The target is the bacterial medium/long-chain acyl-CoA thioesterase YigI: MSELFQFGKQVLASQPFSALLGTELEAFEPGKAVLTLAVRDELKQQHGFVHGGVVSYLADNALTYAGGSVLGDSVTSEYKINYLRPALGERLTARATVLSSGQKQAVCQCEVIALNNGEERLVAVAQGTISKVEGKR

The starting nanobody, numbered sequentially along its chain: QVQLQESGGGLVQAGGSLRLSCAASGNTISFSVVGWYRQAPGKEREFVAAINRGGIAVYADSVKGRFTISRDNAKNTVYLQMNSLKPEDTAVYYCASSMLKYWGQGTQVTVSS

Predicted complex (target, then binder):
Amino acid sequence: MSELFQFGKQVLASQPFSALLGTELEAFEPGKAVLTLAVRDELKQQHGFVHGGVVSYLADNALTYAGGSVLGDSVTSEYKINYLRPALGERLTARATVLSSGQKQAVCQCEVIALNNGEERLVAVAQGTISKVEGKR
Amino acid sequence: QVQLQESGGGLVQAGGSLRLSCAASGNTISFSVVGWYRQAPGKEREFVAAINRGGIAVYADSVKGRFTISRDNAKNTVYLQMNSLKPEDTAVYYCASSMLKYWGQGTQVTVSS
Repeated sequence: MSELFQFGKQVLASQPFSALLGTELEAFEPGKAVLTLAVRDELKQQHGFVHGGVVSYLADNALTYAGGSVLGDSVTSEYKINYLRPALGERLTARATVLSSGQKQAVCQCEVIALNNGEERLVAVAQGTISKVEGKR
Repeated sequence: QVQLQESGGGLVQAGGSLRLSCAASGNTISFSVVGWYRQAPGKEREFVAAINRGGIAVYADSVKGRFTISRDNAKNTVYLQMNSLKPEDTAVYYCASSMLKYWGQGTQVTVSS
């Protein structure tokens, strides 16, 4: 288990919202991050699909992890998400990669996959700008 | 951005104790998750312990029950209390933060038999 992956797990444990949702870090290395969560009824919207806000959260966090892998501590400046299919299944996985990075910012992309009865489906794609945290208190 | 400085290393006999400190200056927002790593001569650097801003800690199996990581957020300092030291704990100890982007210089710990 790599040094960076262990560090990333501690970062995730520092996020109360991620703990509330049950998010887990599956992979974390320079330029790449994979986050996953188990679907439960509390995460669903009125039609029985995973709420778009949960899908968006997972993409947002994955983009920030990917950017953080090359920048250090960072935040999402902006991102756009396209919901492609209803998020149905027992588990969501967000896979994010860095497309380009400089000293202070990285552009990352993310795919969100739902696992439903052994079948994976792409349910959303996102792209965003991740910015290094530089301010003093 | 954040600068990290370890201190507290030294020579100690087996069974003894040392407390390492990792003090941060500069951009202390980046001092949210801190890890301790160590490297013995001729070996790869290995994970020892880590702590997040809320005080949740994780330990390598080889140090569980002997080492305790803690932090003082007001002083931007993380501590590693090392008890029941063994010769195999001899290494340079480093602290790191900000997705391992920032590392201290290291502090030598030597445990004699």

All structures and effects described here are computed predictions, not measurements.

What does G26N+S32G+L100F do to the starting design? The mutant is predicted to bind far more weakly and is set aside. In the parent, CDR3's Leu100 rests against Glu3, Leu4 and Phe7 on a target helix, while CDR1's Gly26 and Ser32 make little or no contact. Phenylalanine may crowd that helix, but the mutant has no reliable pose to confirm this.

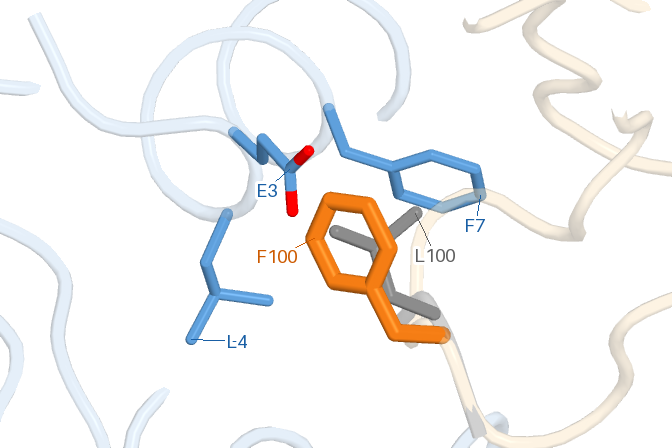
L100F overlaid on the parent's pose by target Glu3, Leu4 and Phe7, with the old side chain gray, the new one orange and target residues blue. Dashes in these pictures mark polar contacts in a single prediction; some don't hold up in repeat predictions, and the text doesn't count them.

How does A50L+L100D+Y102I compare? It ranks much worse, with no dependable binding geometry. The parent's Ala50, in CDR2, touches target Gln10, and its Tyr102 hydrogen-bonds to target Lys132. Isoleucine cannot make that bond, and aspartate at 100 would bring negative charge near target Glu3. Either could be costly.

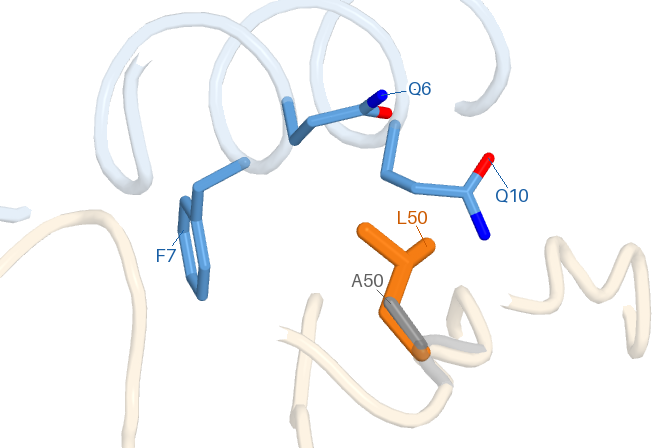
A50L on the parent's pose, near target Gln6, Phe7 and Gln10.

What about S98Y alone? This mutation is computed to be strongly unfavorable. CDR3's Ser98 hydrogen-bonds to the backbone of Asp73 in a target loop, and with tyrosine the model cannot confidently place the nanobody. Both side chains carry a hydroxyl, but tyrosine holds it much farther out on a bulky ring, which probably does not fit this short-range contact.

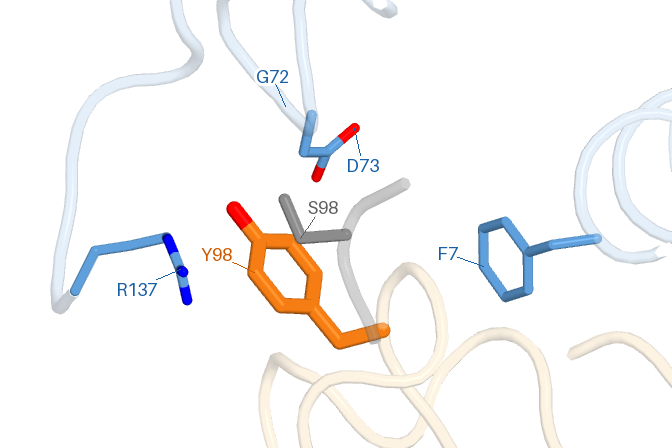
S98Y with target Phe7, Gly72, Asp73 and Arg137.

How does CDR3 respond to S98M+L100W? The pair is predicted to diminish binding sharply, leaving the pose uncertain. Methionine lacks the hydroxyl that Ser98 offers to target Asp73, and tryptophan needs much more room than leucine beside the target's Phe7. Their separate costs are unknown.

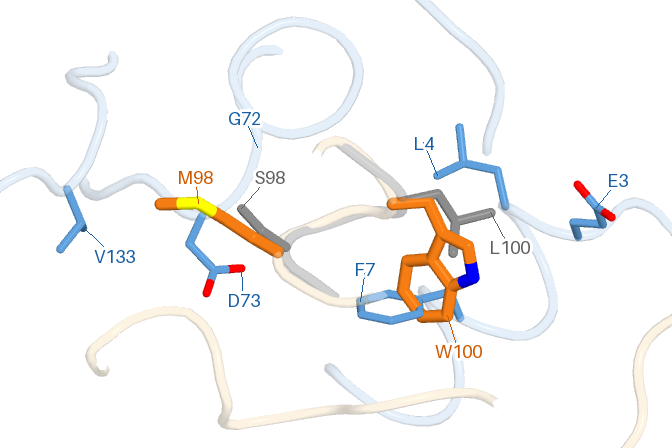
L100W and S98M on the parent's pose, with target Glu3, Leu4, Phe7, Gly72, Asp73 and Val133.

Do G26P+I51L+A96Q alter the picture? The mutant is expected to be a much weaker binder. The parent's Gly26 has no steady contact, and its Ile51 and Ala96 only graze target Gln10 and Phe7, respectively. These contacts do not explain why no convincing pose emerges, although proline and glutamine might disturb the nanobody's own loops.

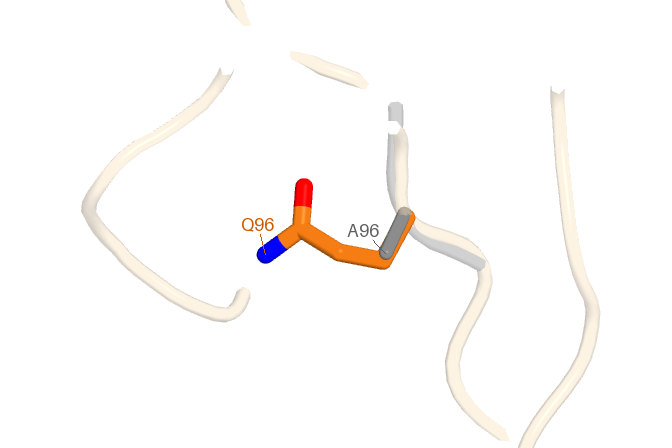
A96Q on the parent's pose, with no target residue close enough to draw.

What follows from M99W? The mutant is predicted to bind more tightly and becomes the parent. Met99, in CDR3, lies against target Phe7, Val11, Phe28, Gly68 and Gly72. Tryptophan keeps all five, reaches Tyr65 and Asp73 as well, and hydrogen-bonds to Asp73. Its broad indole ring probably fills this largely hydrophobic pocket better, while the ring NH supplies a donor that methionine lacks.

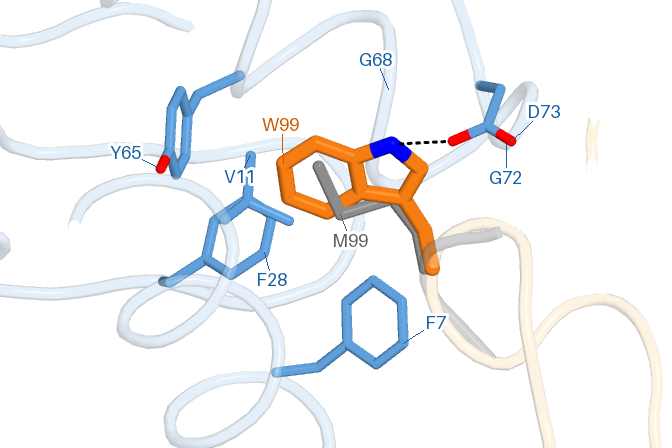
M99W among target Phe7, Val11, Phe28, Tyr65, Gly68, Gly72 and Asp73.

With Trp99 in place, how does V58A+A96F fare? It ranks far worse than the parent and yields no trustworthy pose. Shortening CDR2's Val58 could remove its contact with target Gln10. Ala96, at the base of CDR3, only brushes target Phe7, but a light contact need not mean there is room for a phenyl ring.

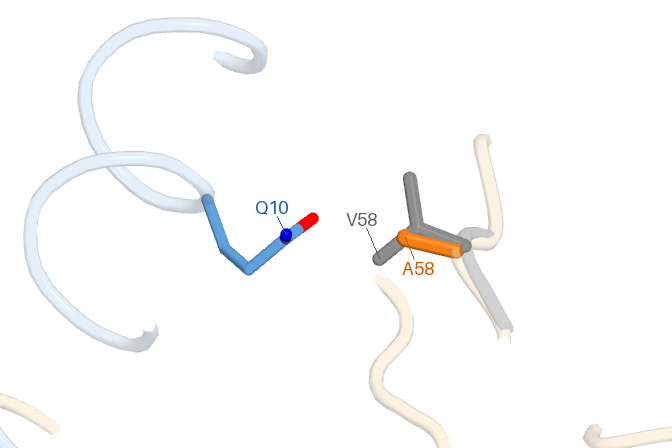
V58A on the parent's pose, beside target Gln10.

What is the effect of V58T+S98T? Together they are computed to be highly unfavorable. Threonine resembles valine in shape and retains serine's hydroxyl, so the parent's contacts with target Gln10 and Asp73 might seem safe, yet the pose becomes doubtful. Perhaps the added methyl at 98 hinders the hydrogen bond, but the contacts give no clear explanation.

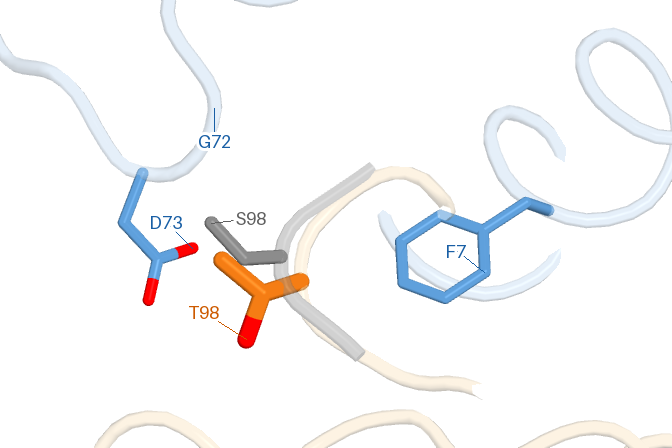
S98T with target Phe7, Gly72 and Asp73.

Where does V33F+W99V land? This mutant is predicted to bind much more weakly, without a settled pose. CDR1's Val33 and CDR3's Trp99 both touch target Phe7 and Val11. Valine at 99 is probably too short to fill the pocket, and an aromatic ring at 33 apparently cannot compensate and may itself crowd the helix.

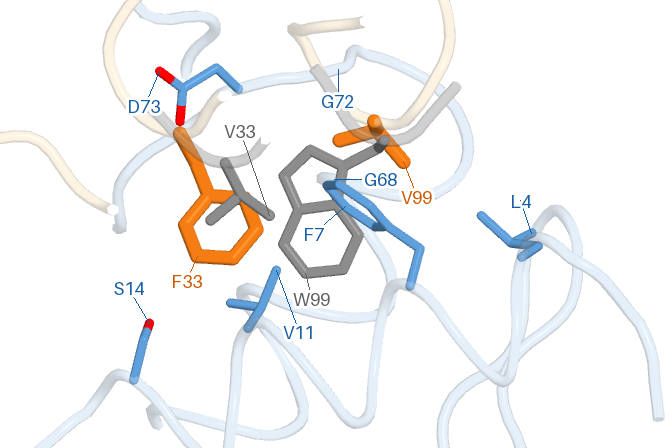
W99V and V33F with target Leu4, Phe7, Val11, Ser14, Gly68, Gly72 and Asp73.

What happens with S30R+K101Q? The pair is predicted to diminish binding greatly. The parent's Lys101, in CDR3, hydrogen-bonds to the backbone of target Val70 and lies along Leu71 and Gly72, whereas its Ser30 just skims target Asp73 and Val133. The shorter glutamine may miss that bond, or arginine may disrupt CDR1; the pose is too uncertain to tell.

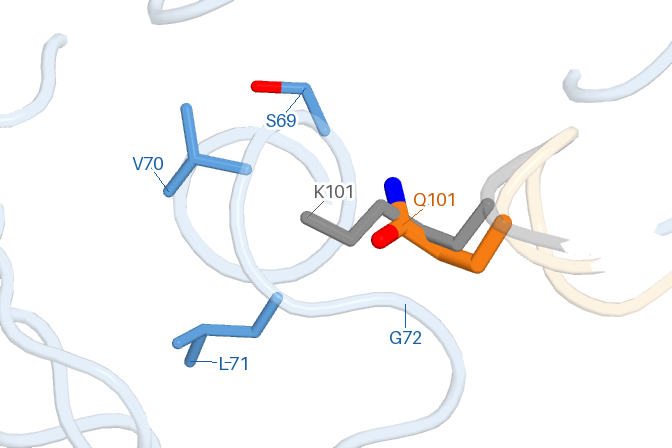
K101Q beside target Ser69, Val70, Leu71 and Gly72.

How does the nanobody take V58T+S98G+K101G? It is expected to be a far weaker binder, and its placement is unreliable. Besides making its contact with target Gln10 more polar, it loses two side chains facing the target's Val70 to Asp73 stretch. Two glycines could also make CDR3 more flexible and thus costlier to order.

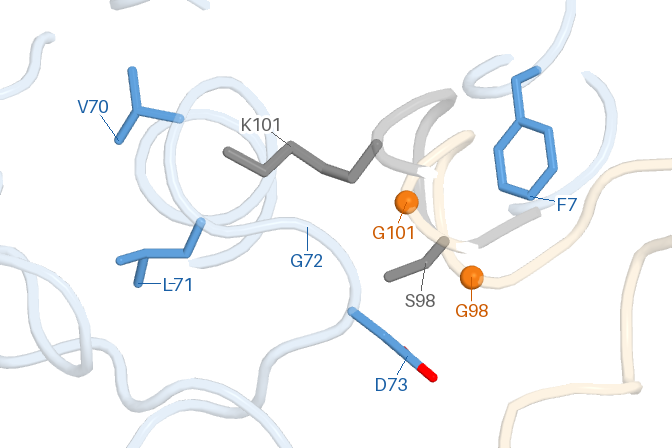
S98G and K101G with target Phe7, Val70, Leu71, Gly72 and Asp73.

Does N27D+S97E+L100Q change the ranking? The mutant ranks much worse and has no credible pose. CDR1's Asn27 hydrogen-bonds to the backbone of target Gly135, while the nanobody's Ser97 and Leu100 sit near target Phe7. The mutations put polar groups by that ring and add two negative charges facing a surface that includes Glu3, Asp73 and Glu134, a plausible mismatch.

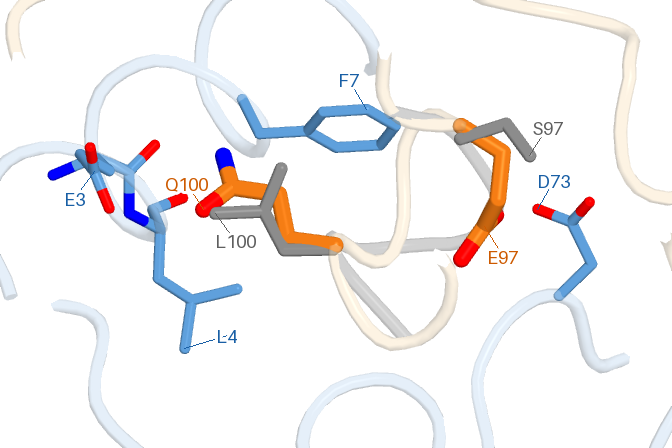
L100Q and S97E on the parent's pose, with target Glu3, Leu4, Phe7 and Asp73.

What comes of S32R+V33A+L100Y? The combination is computed to be very unfavorable, with no well-defined complex. Arginine at 32 could in principle pair with target Asp73, but alanine at 33 offers less surface to target Phe7 and Val11. Tyrosine is also another aromatic at 100, and each so far has appeared in a poorly ranked mutant, though never alone.

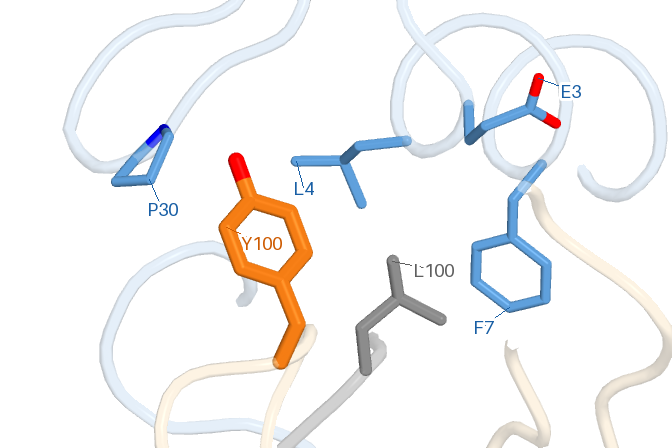
L100Y near target Glu3, Leu4, Phe7 and Pro30.

How does W99M+K101L measure up? It is predicted to bind more weakly, so the parent stays. Here the pose holds. Met99 keeps most of the pocket contacts but loses target Asp73, including the hydrogen bond. Leu101 still touches target Leu71 and Gly72 but no longer bonds to Val70. Retaining nonpolar contact apparently does not make up for those polar links.

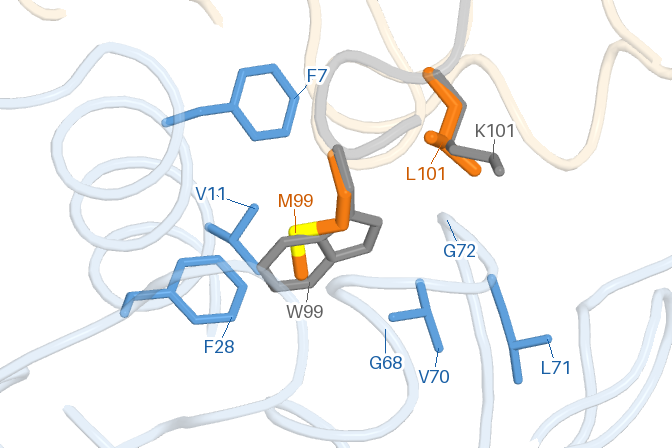
W99M and K101L with target Phe7, Val11, Phe28, Gly68, Val70, Leu71 and Gly72.

What do I29L+F31N+L100A bring? They are predicted to boost binding, and all three are carried forward. In CDR1, Leu29 gives up isoleucine's contacts with target Val133 and Gly135, while Asn31 picks up Val133. Ala100 loses target Leu4 but keeps Glu3 and Phe7. Elsewhere, the nanobody's Tyr37 and Ala96 now press on Phe7, its Val58 moves from target Gln10 to Ser14, and its Ala50 and Arg45 lose their packing against Gln10 and Glu3. A smaller residue at 100 may let the nanobody reseat on the helix, though no mutant isolates it.

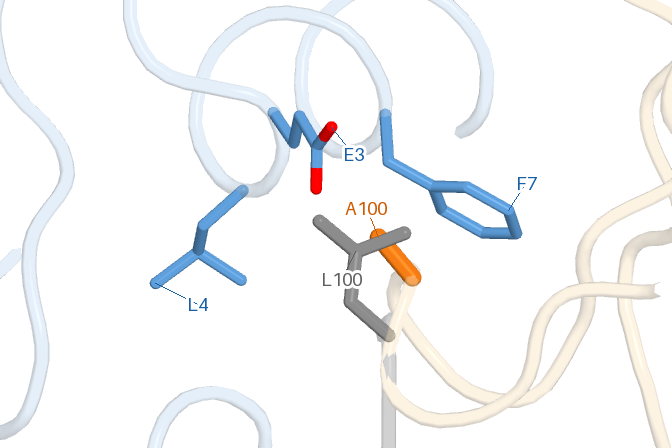
L100A beside target Glu3, Leu4 and Phe7.

On this parent, what does S97A+K101D do? The mutant ranks far worse. The nanobody's Lys101 now sits near the like-charged target Lys132, so aspartate might be expected to help, and its Ser97 hardly meets target Phe7. Yet no reliable pose results, and these contacts do not explain why. A nearby opposite charge does not guarantee a useful salt bridge.

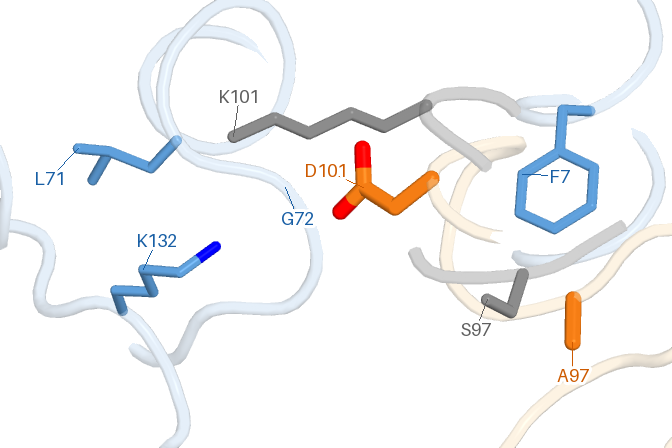
K101D and S97A with target Phe7, Leu71, Gly72 and Lys132.

How about I56L+S97N+W99Y? This mutant is expected to be a much weaker binder, with an unresolved pose. The parent's Trp99 now touches target Gly8, Val11, Phe28, Tyr65 and Gly72, and hydrogen-bonds to the Gly72 backbone. Tyrosine is narrower and places its donor differently, so it may match the pocket less well. Reshaping CDR2's Ile56 against target Pro16, or enlarging Ser97, could also contribute.

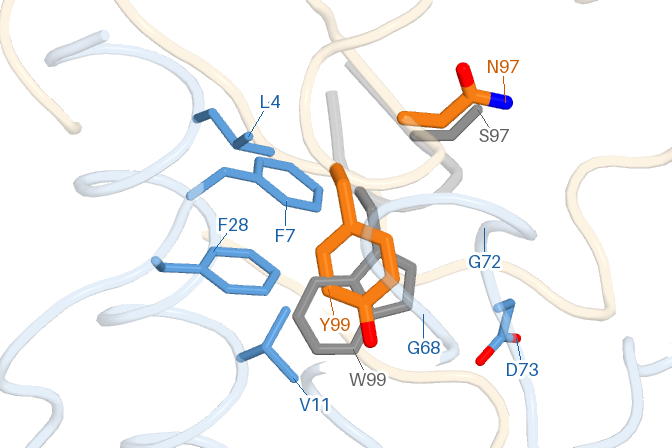
W99Y and S97N with target Leu4, Phe7, Val11, Phe28, Gly68, Gly72 and Asp73.

What is the result of S32N+V33L in CDR1? The mutant is predicted to bind more tightly, and both mutations are kept. Asn32 loses the hydrogen bond that serine makes to target Asp73 in the parent, while Leu33 retains target Phe7 and Val11 and adds Gln10. Leucine's extra reach may outweigh the lost bond, although the two mutations are not tested separately.

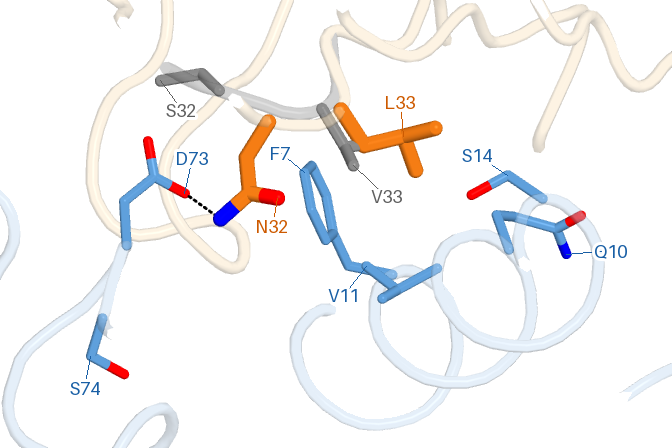
V33L and S32N with target Phe7, Gln10, Val11, Ser14, Asp73 and Ser74.

The best design, I29L+F31N+S32N+V33L+M99W+L100A, ranks far better than the start and has a confidently predicted interface: QVQLQESGGGLVQAGGSLRLSCAASGNTLSNNLVGWYRQAPGKEREFVAAINRGGIAVYADSVKGRFTISRDNAKNTVYLQMNSLKPEDTAVYYCASSWAKYWGQGTQVTVSS

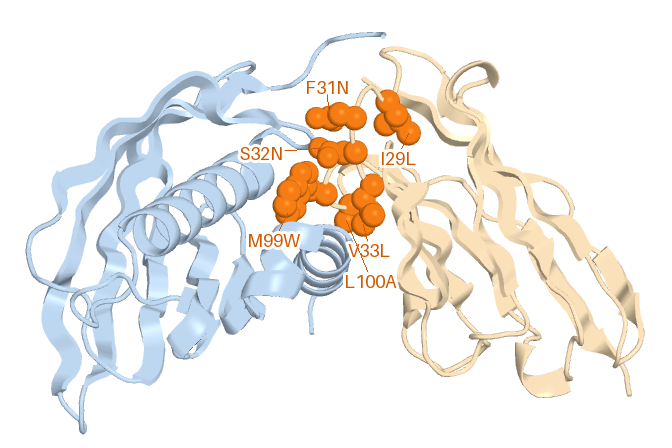
The final complex, with the target pale blue, the nanobody pale orange and side chains that differ from the start as orange spheres.

The predictions favor a nanobody that fills the target's pocket around Val11, Phe28, Tyr65 and Gly72 and covers the helix from Glu3 to Ser14. Tryptophan at nanobody position 99 and a small hydroxyl-bearing serine at 98, bonded to target Asp73, have the most direct support. In combination with other mutations, a medium aliphatic leucine at 33 and a small alanine at 100 are favored against target Phe7, which Tyr37 and Ala96 also touch. The nanobody's Arg45 forms a salt bridge with target Glu3, and its Asn52, Ile56 and Val58 gather around target Ser14.

The predictions argue against bulk at nanobody position 98 and smaller residues at 99. Less certainly, because the mutations come in groups, they disfavor aromatic or polar residues at 100, larger residues at 96, added negative charge in CDR3, and replacing Lys101, despite its closeness to target Lys132.